# A helical minibinder against an actinomycete deaminase

The target is a CMP/dCMP-type deaminase domain-containing protein from Actinomycetes, with this sequence: MSDLDVRPDWDTYFIGIATAVAARGDCCRCRVGAVVVGPDRRIVSTGYNGSYPGGPSCSAGECPRCLSKVPSGTSYEYCVETHAEANALLYADWASCQGSTIYITRSACKDCLKLIKSAGVHRIVYQDHGGVDALQLRSVG

The starting binder, 68 residues long, reads: MSREERIKERARQIFMNMWKELRENAGNPEAAKEIMESMKSFMRMVFRQLGMPPLPGFSLFSFFRFLQ

Folding the sequences together gives this model.
């Protein structure tokens, strides 16, 4: 049969892993997962949305943004939790992040895009409108 | 190294790249402004990760020194 040897491509594979990571997300409004993968296809780091250890918890009702019920994607200045991509990058080995791809179960906001680029990541793969898109961050040079 | 020291080291590396980008865009006021706002947003996120209160008026130069 034609589908006996079907394996997901690398991007589908790692988005699937990021989805599993997202299950730990600590936000009553959404759960996001991120996976940083080196040029050799090895996982460098993972992260899900949540506060630092011992910090305020969205699922415990300690996040003013979630309590205020503002529209999704707005008013992030009231949020006590760190985005999945930031958590993945702040705990990742620096050298291993250079030239990497980050897989995210949601599109990154403008601040996160700059963070990702500044961390040495060259490519973003993310879910958008039920699909998977990619964005190259390396400048032409 | 402690958790806090590891976070500061990663933040230093990321922030130095943001600083480099700011220098490379010094001749473009709109781009420079956008980069500086992202650097301020990053600074706030790092302080949050360290469990530190917001520091109104804390400059990017002070943050540079803090990360050293």
């Amino acid at each position: 049969m034609s589908d006996l040897d079907v394996r997901p491509d690398w991007d589908t594979y790692f988005i699937g892993i990021a989805t599993a990571v997202a299950a730990r997300g600590d936000c009553c409004r959404c759960r996001v997962g991120a996976v940083v993968v080196g040029p050799d296809r090895r996982i460098v780091s993972t992260g899900y949305n949540g506060s630092y250890p011992g910090g305020p918890s969205c699922s415990a009702g300690e996040c003013p943004r979630c309590l205020s019920k503002v529209p999704s994607g707005t008013s992030y200045e009231y949020c006590v939790e760190t985005h999945a991509e930031a958590n993945a990058l702040l705990y990742a080995d620096w050298a291993s992040c250079q030239g990497s791809t980050i897989y995210i179960t949601r599109s990154a906001c403008k601040d996160c895009l700059k963070l990702i680029k500044s961390a040495g990541v060259h490519r973003i793969v993310y879910q958008d409108h039920g699909g998977v898109d990619a964005l190259q961050l390396r400048s032409v040079g | 190294m402690s958790r806090e020291e590891r976070i500061k080291e990663r933040a230093r590396q990321i922030f130095m790249n943001m600083w480099k980008e700011l220098r490379e865009n010094a001749g473009n006021p709109e781009a420079a402004k956008e980069i500086m706002e992202s650097m301020k947003s990053f600074m706030r996120m790092v302080f949050r990760q360290l469990g530190m209160p917001p520091l109104p008026g804390f400059s990017l130069f002070s943050f540079f020194r803090f990360l050293q």

The site is a largely helical surface of the target, where nonpolar Leu90, Trp94 and Leu115 lie among polar residues such as Thr82, Asn87, Asp111, Lys114 and Ser118. The binder meets it with helices 1 and 2. All structures and binding effects here come from computation, not experiment. Each step mutates the parent, meaning the best binder so far, and is compared with it.

## The Ala92 loop and Lys114

Step 1 changes arginine 10 to leucine, in helix 1. The modelled interaction gets much weaker. Arg10 lies against the target's Leu90 and Ala92 and hydrogen-bonds to the Ala92 backbone. Leucine cannot make that bond, which may be why the mutant finds no reliable placement.

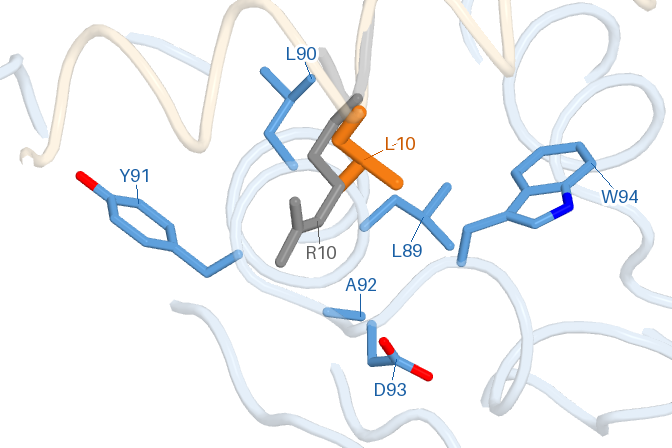
Arginine 10 to leucine near target Leu90, Ala92 and Trp94, with the old side chain gray, the new one orange and target residues blue. Here and below, any dashes link polar atoms that lie close in one sampled model; a bond that most other predictions lack is treated as absent in the text.

Step 2 takes isoleucine 35 to valine, in helix 2, and predicted binding is essentially unchanged. Ile35 has no consistent target contact, and the slightly smaller valine only grazes the target's Lys114. The parent stays.

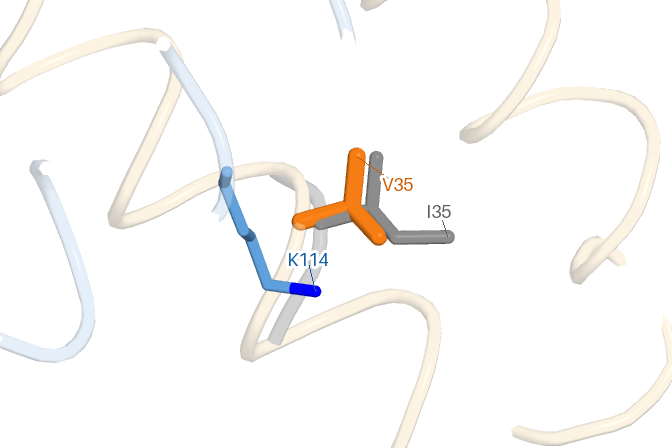
Isoleucine 35 to valine, shown with target Lys114.

Step 3 changes arginine 10 to glutamine. This binder is predicted to bind more tightly and becomes the parent. Where arginine bonds to the backbone of target Ala92, glutamine also reaches the backbones of Leu89 and Trp94, while resting against Leu90 and Trp94. Its amide can both donate and accept hydrogen bonds, which probably suits this stretch of exposed main chain.

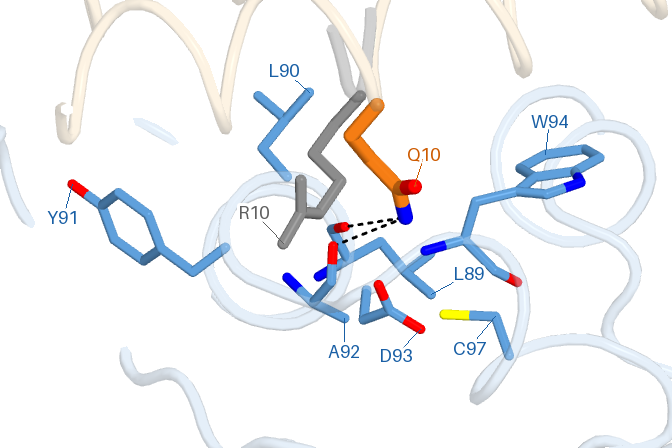
Arginine 10 to glutamine, with target residues Leu89 through Trp94 and Cys97.

## Around Leu90, Ser118 and Tyr52

Step 4 combines glutamine 10 to alanine, glutamate 34 to leucine and glutamine 49 to alanine. Predicted binding falls sharply, and no dependable complex emerges. The alanines remove both the backbone bonds of Gln10 and the bonds from Gln49, in helix 2, to target Thr82, Asn87 and Tyr91. Glu34 only skims the target's Lys110 and Lys114. The lost amides are plausible causes, though their effects cannot be separated.

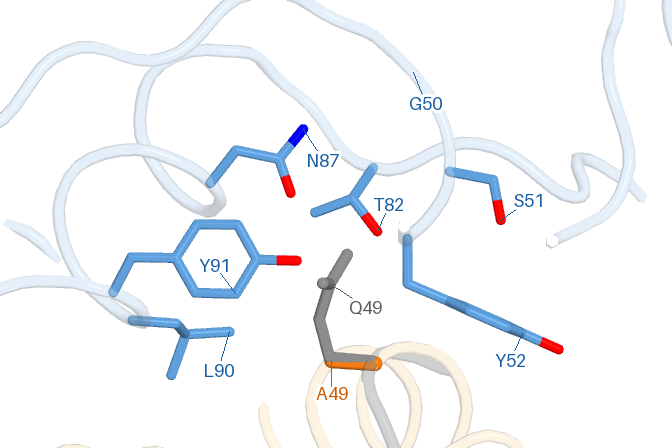
Glutamine 49 to alanine, overlaid on the parent's pose, near target Thr82, Asn87, Leu90 and Tyr91.

Step 5 changes methionine 18 to alanine, glutamate 21 to aspartate and glutamine 49 to methionine. The modelled interaction gets weaker. In helix 1, Ala18 gives up methionine's packing against target Leu115 and hardly reaches Ser118, while Asp21 loses glutamate's marginal contacts. Met49 lies against target Leu90 and Tyr91 but lacks glutamine's hydrogen bonds. Either lost packing or lost bonding could be responsible.

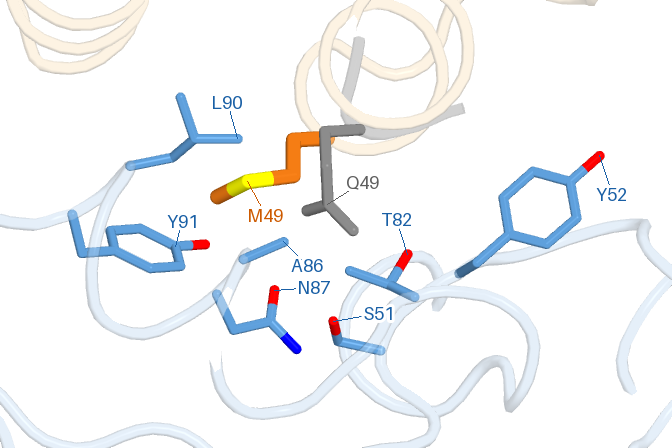
Glutamine 49 to methionine, near target Thr82, Asn87, Leu90 and Tyr91.

Step 6 pairs glutamine 10 to valine with isoleucine 35 to phenylalanine, and the result is predicted to bind more weakly. Val10 keeps contact with target Leu90 but cannot bond to the neighboring backbone. Phe35 leans more fully on target Lys114 than isoleucine does. The result fits a need for hydrogen bonding at position 10, although phenylalanine may contribute.

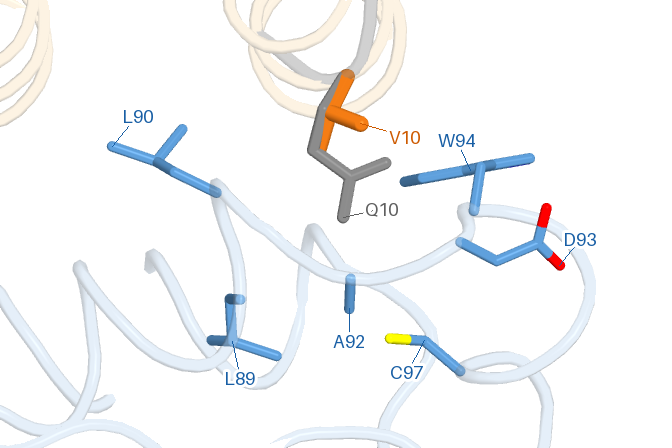
Glutamine 10 to valine, near target Leu89, Leu90, Ala92 and Trp94.

Step 7 changes isoleucine 14 to serine and asparagine 17 to valine, both in helix 1. The modelled interaction becomes far weaker, with no trustworthy pose. Ile14 nestles among target Trp94, Leu115, Ser118 and Ala119, a mostly nonpolar patch that small, polar serine would fill poorly. Valine, in turn, cannot replace the hydrogen bond from Asn17 to the Ser118 backbone. Either loss might be decisive.

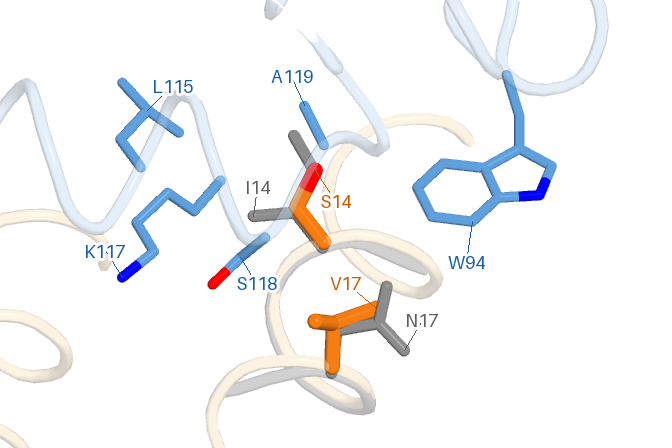
Isoleucine 14 to serine and asparagine 17 to valine, overlaid on the parent's pose, near target Trp94, Leu115, Ser118 and Ala119.

Step 8, glycine 51 to asparagine, leaves predicted binding about level. Both residues, in the loop after binder helix 2, merely brush the target's Tyr52. The parent keeps glycine.

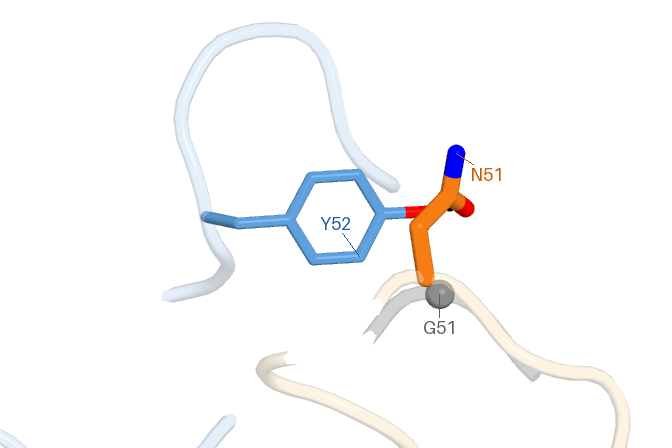
Glycine 51 to asparagine, shown with target Tyr52.

## Thr82 and the edges of the site

Step 9 introduces glutamine 13 to asparagine and methionine 45 to aspartate. The modelled interaction gets stronger, and both mutations pass into the new parent. In helix 1, Asn13 rests on target Trp94 as glutamine did. In helix 2, Met45 only skirts target Ala86, Leu90 and Leu115, whereas Asp45 settles against Thr82 and Ala86. A short polar side chain may suit that corner better, but neither mutation is tested alone.

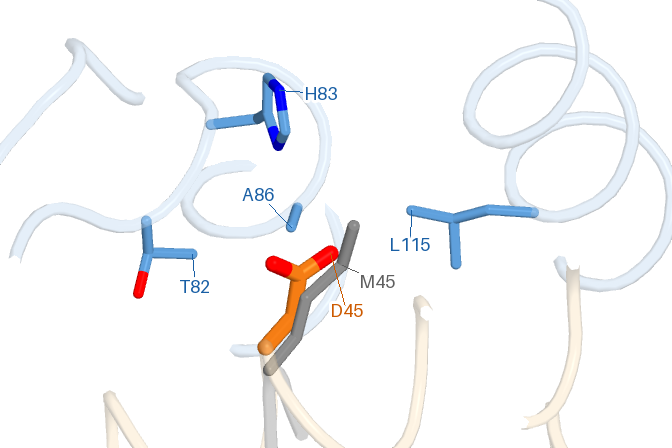
Methionine 45 to aspartate, with target Thr82, His83, Ala86 and Leu115.

Step 10 changes glutamate 21 to arginine and glycine 51 to tyrosine. The mutant is predicted to bind much more weakly and has no convincing placement. The original residues make only glancing contacts, so these explain little. Arginine might be repelled by target Lys114 and Lys117, or a bulky tyrosine might crowd the binder's loop.

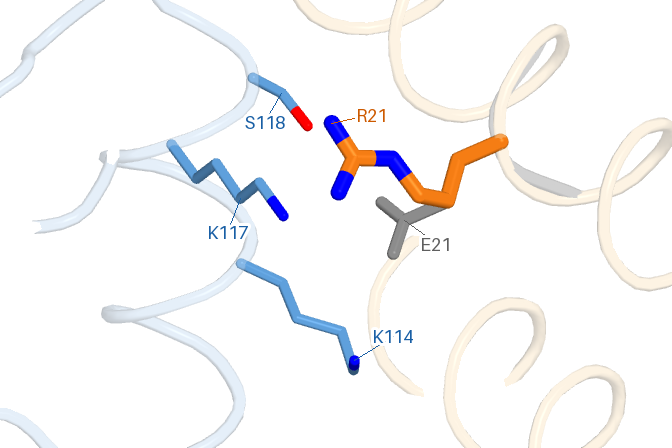
Glutamate 21 to arginine, overlaid on the parent's pose, near target Lys114, Lys117 and Ser118.

Step 11 changes isoleucine 35 to serine. The modelled interaction weakens greatly, and the binder's position becomes uncertain. In this parent, Ile35 lies against target Lys114. Since valine was tolerated earlier, nonpolar character may matter more than exact size, perhaps also for holding the binder's helices together.

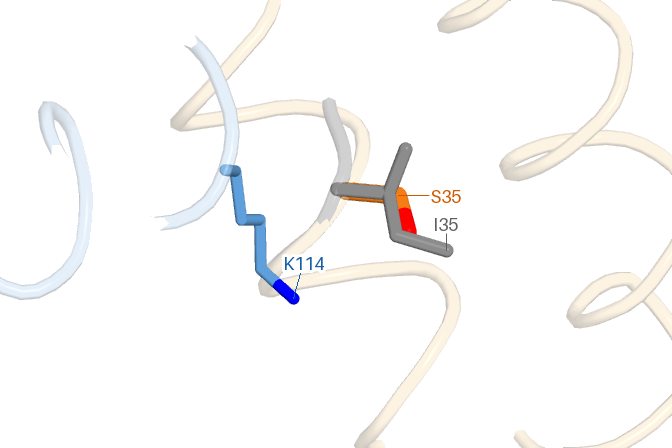
Isoleucine 35 to serine, overlaid on the parent's pose, with target Lys114.

Step 12 combines glutamate 21 to aspartate with glutamate 30 to lysine, in helix 2. Predicted binding is far weaker, and the binder shifts on the target. Asp21 loses light contacts with target Lys114 and Ser118, and position 30 has no regular partner before or after. These contacts do not account for so large an effect.

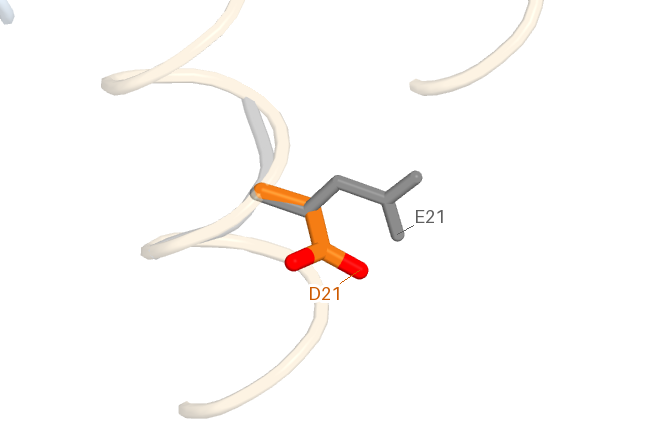
Glutamate 21 to aspartate, with the parent overlaid on the new pose and no target residue near enough to draw.

Step 13 revisits isoleucine 35 to valine in the current parent, with no appreciable change in predicted binding. Valine touches target Lys114 more lightly than isoleucine, suggesting that close packing there is dispensable while the side chain stays nonpolar. Ile35 remains.

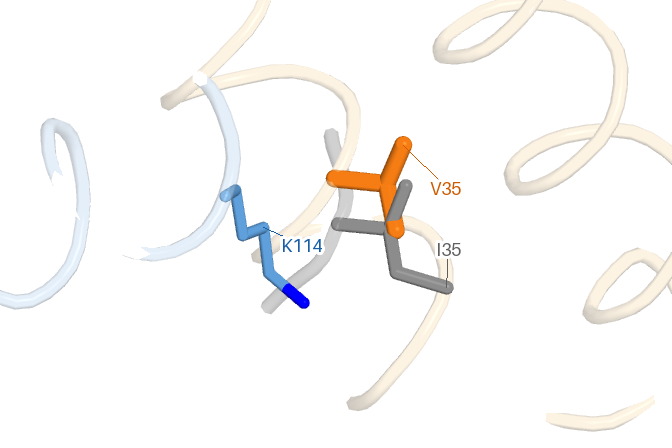
Isoleucine 35 to valine, beside target Lys114.

## Helix 2 along Lys110 and Asp111

Step 14 makes three mutations in helix 2: glutamate 34 to aspartate, serine 38 to alanine and arginine 48 to alanine. The binder is predicted to bind more tightly and becomes the parent. Glu34 only grazes target Lys114, but Asp34 forms a salt bridge with Lys110. Ala38 gives up serine's hydrogen bond to target Asp111 while staying against Asp111 and Lys114. Ala48 sits snugly on target Tyr52 and Thr82, which arginine meets only loosely.

Elsewhere, binder Asp45 gains a hydrogen bond to the target's His83 backbone, while binder Glu37 comes near the like-charged Asp111. Smaller side chains may let the helix seat more closely, but the credit belongs to the set.

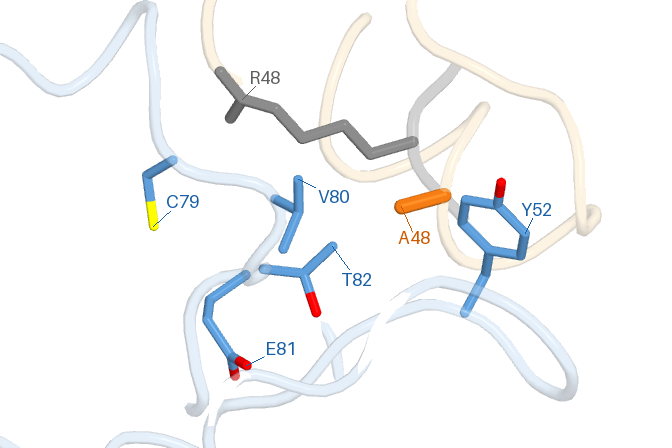
Arginine 48 to alanine, with target Tyr52, Cys79, Val80, Glu81 and Thr82.

Step 15 changes arginine 12 to alanine, aspartate 34 to glutamate and leucine 60 to phenylalanine. The modelled interaction gets much weaker, leaving no credible pose. Of the three original residues, only Asp34 engages the target, through Lys110. Longer glutamate may fit that salt bridge poorly, but earlier parents carried Glu34, so the mutations in helix 1 (position 12) and helix 3 (position 60) may be disturbing the binder itself.

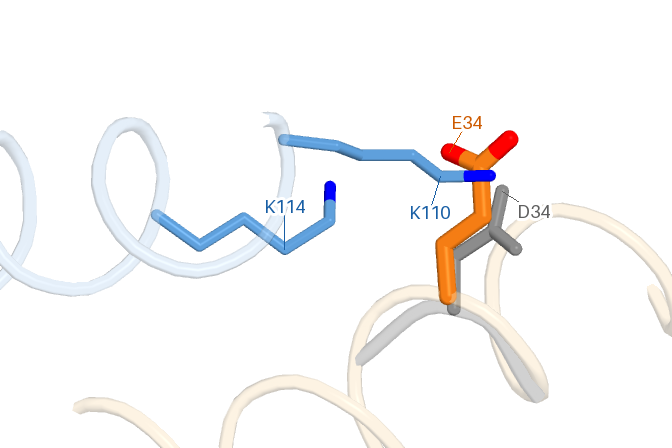
Aspartate 34 to glutamate, overlaid on the parent's pose, with target Lys110 and Lys114.

Step 16 pairs aspartate 34 to glutamine with glutamate 37 to arginine, and predicted binding drops steeply. Arg37 replaces a likely repulsion with a salt bridge to target Asp111, but neutral Gln34 loses the bridge to Lys110. The binder also shifts, breaking the bonds from its Asp45 to target His83 and the contact of its Ala48 with Thr82. The new charge pair apparently cannot make up for these losses.

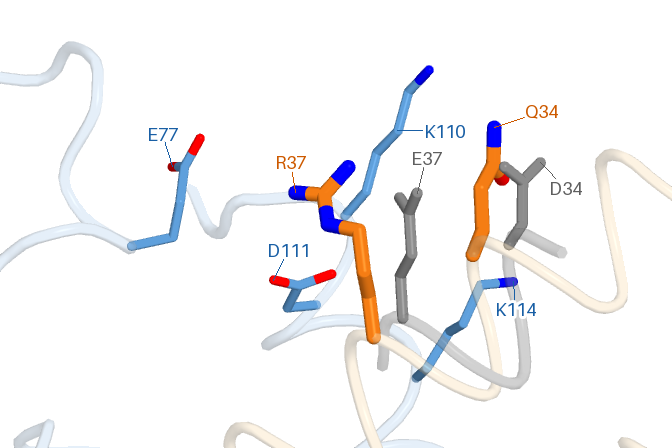
Glutamate 37 to arginine and aspartate 34 to glutamine, with target Glu77, Lys110, Asp111 and Lys114.

## The binder and its site

The best design is the one from step 14, carrying Gln10, Asn13, Asp34, Ala38, Asp45 and Ala48. Its interface is modelled with confidence, and it is predicted to bind far more tightly than the starting binder.

Its sequence is: MSREERIKEQARNIFMNMWKELRENAGNPEAAKDIMEAMKSFMRDVFAQLGMPPLPGFSLFSFFRFLQ

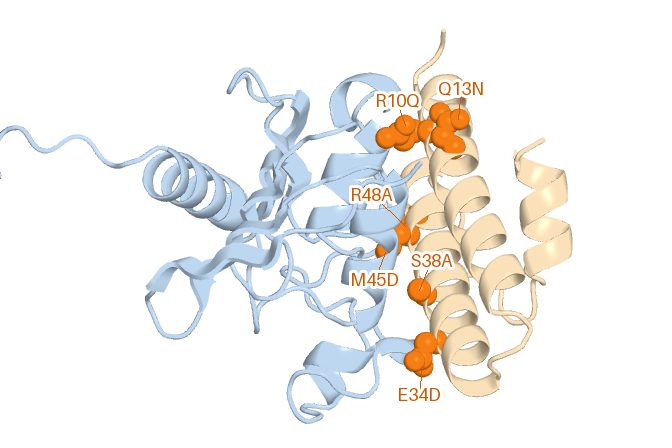
The final complex, with the target pale blue, the binder pale orange and side chains that differ from the start as orange spheres.

The predictions favor a nonpolar center ringed by hydrogen bonds. Binder Ile14, Phe42 and Val46 cover the target's Leu90, Leu115 and Ala119. The clearest preference is for glutamine at position 10, bonding to the target backbone at Leu89, Ala92 and Trp94. Binder amides at 13, 17 and 49 meet target Trp94, Ser118 and Asn87, respectively.

Along helix 2, the predictions favor short side chains, though these were tested only in combination: aspartate at 34 for target Lys110, aspartate at 45 for His83, and alanines at 38 and 48. Position 35 does equally well with isoleucine or valine.

They disfavor leucine at 10 and serine at 35. Less directly, they warn against shrinking Ile14, removing the amides at 10, 17 and 49, or trading the Asp34 salt bridge for one at position 37. Peripheral positions also need care, since mutations with few or no target contacts can accompany large predicted losses.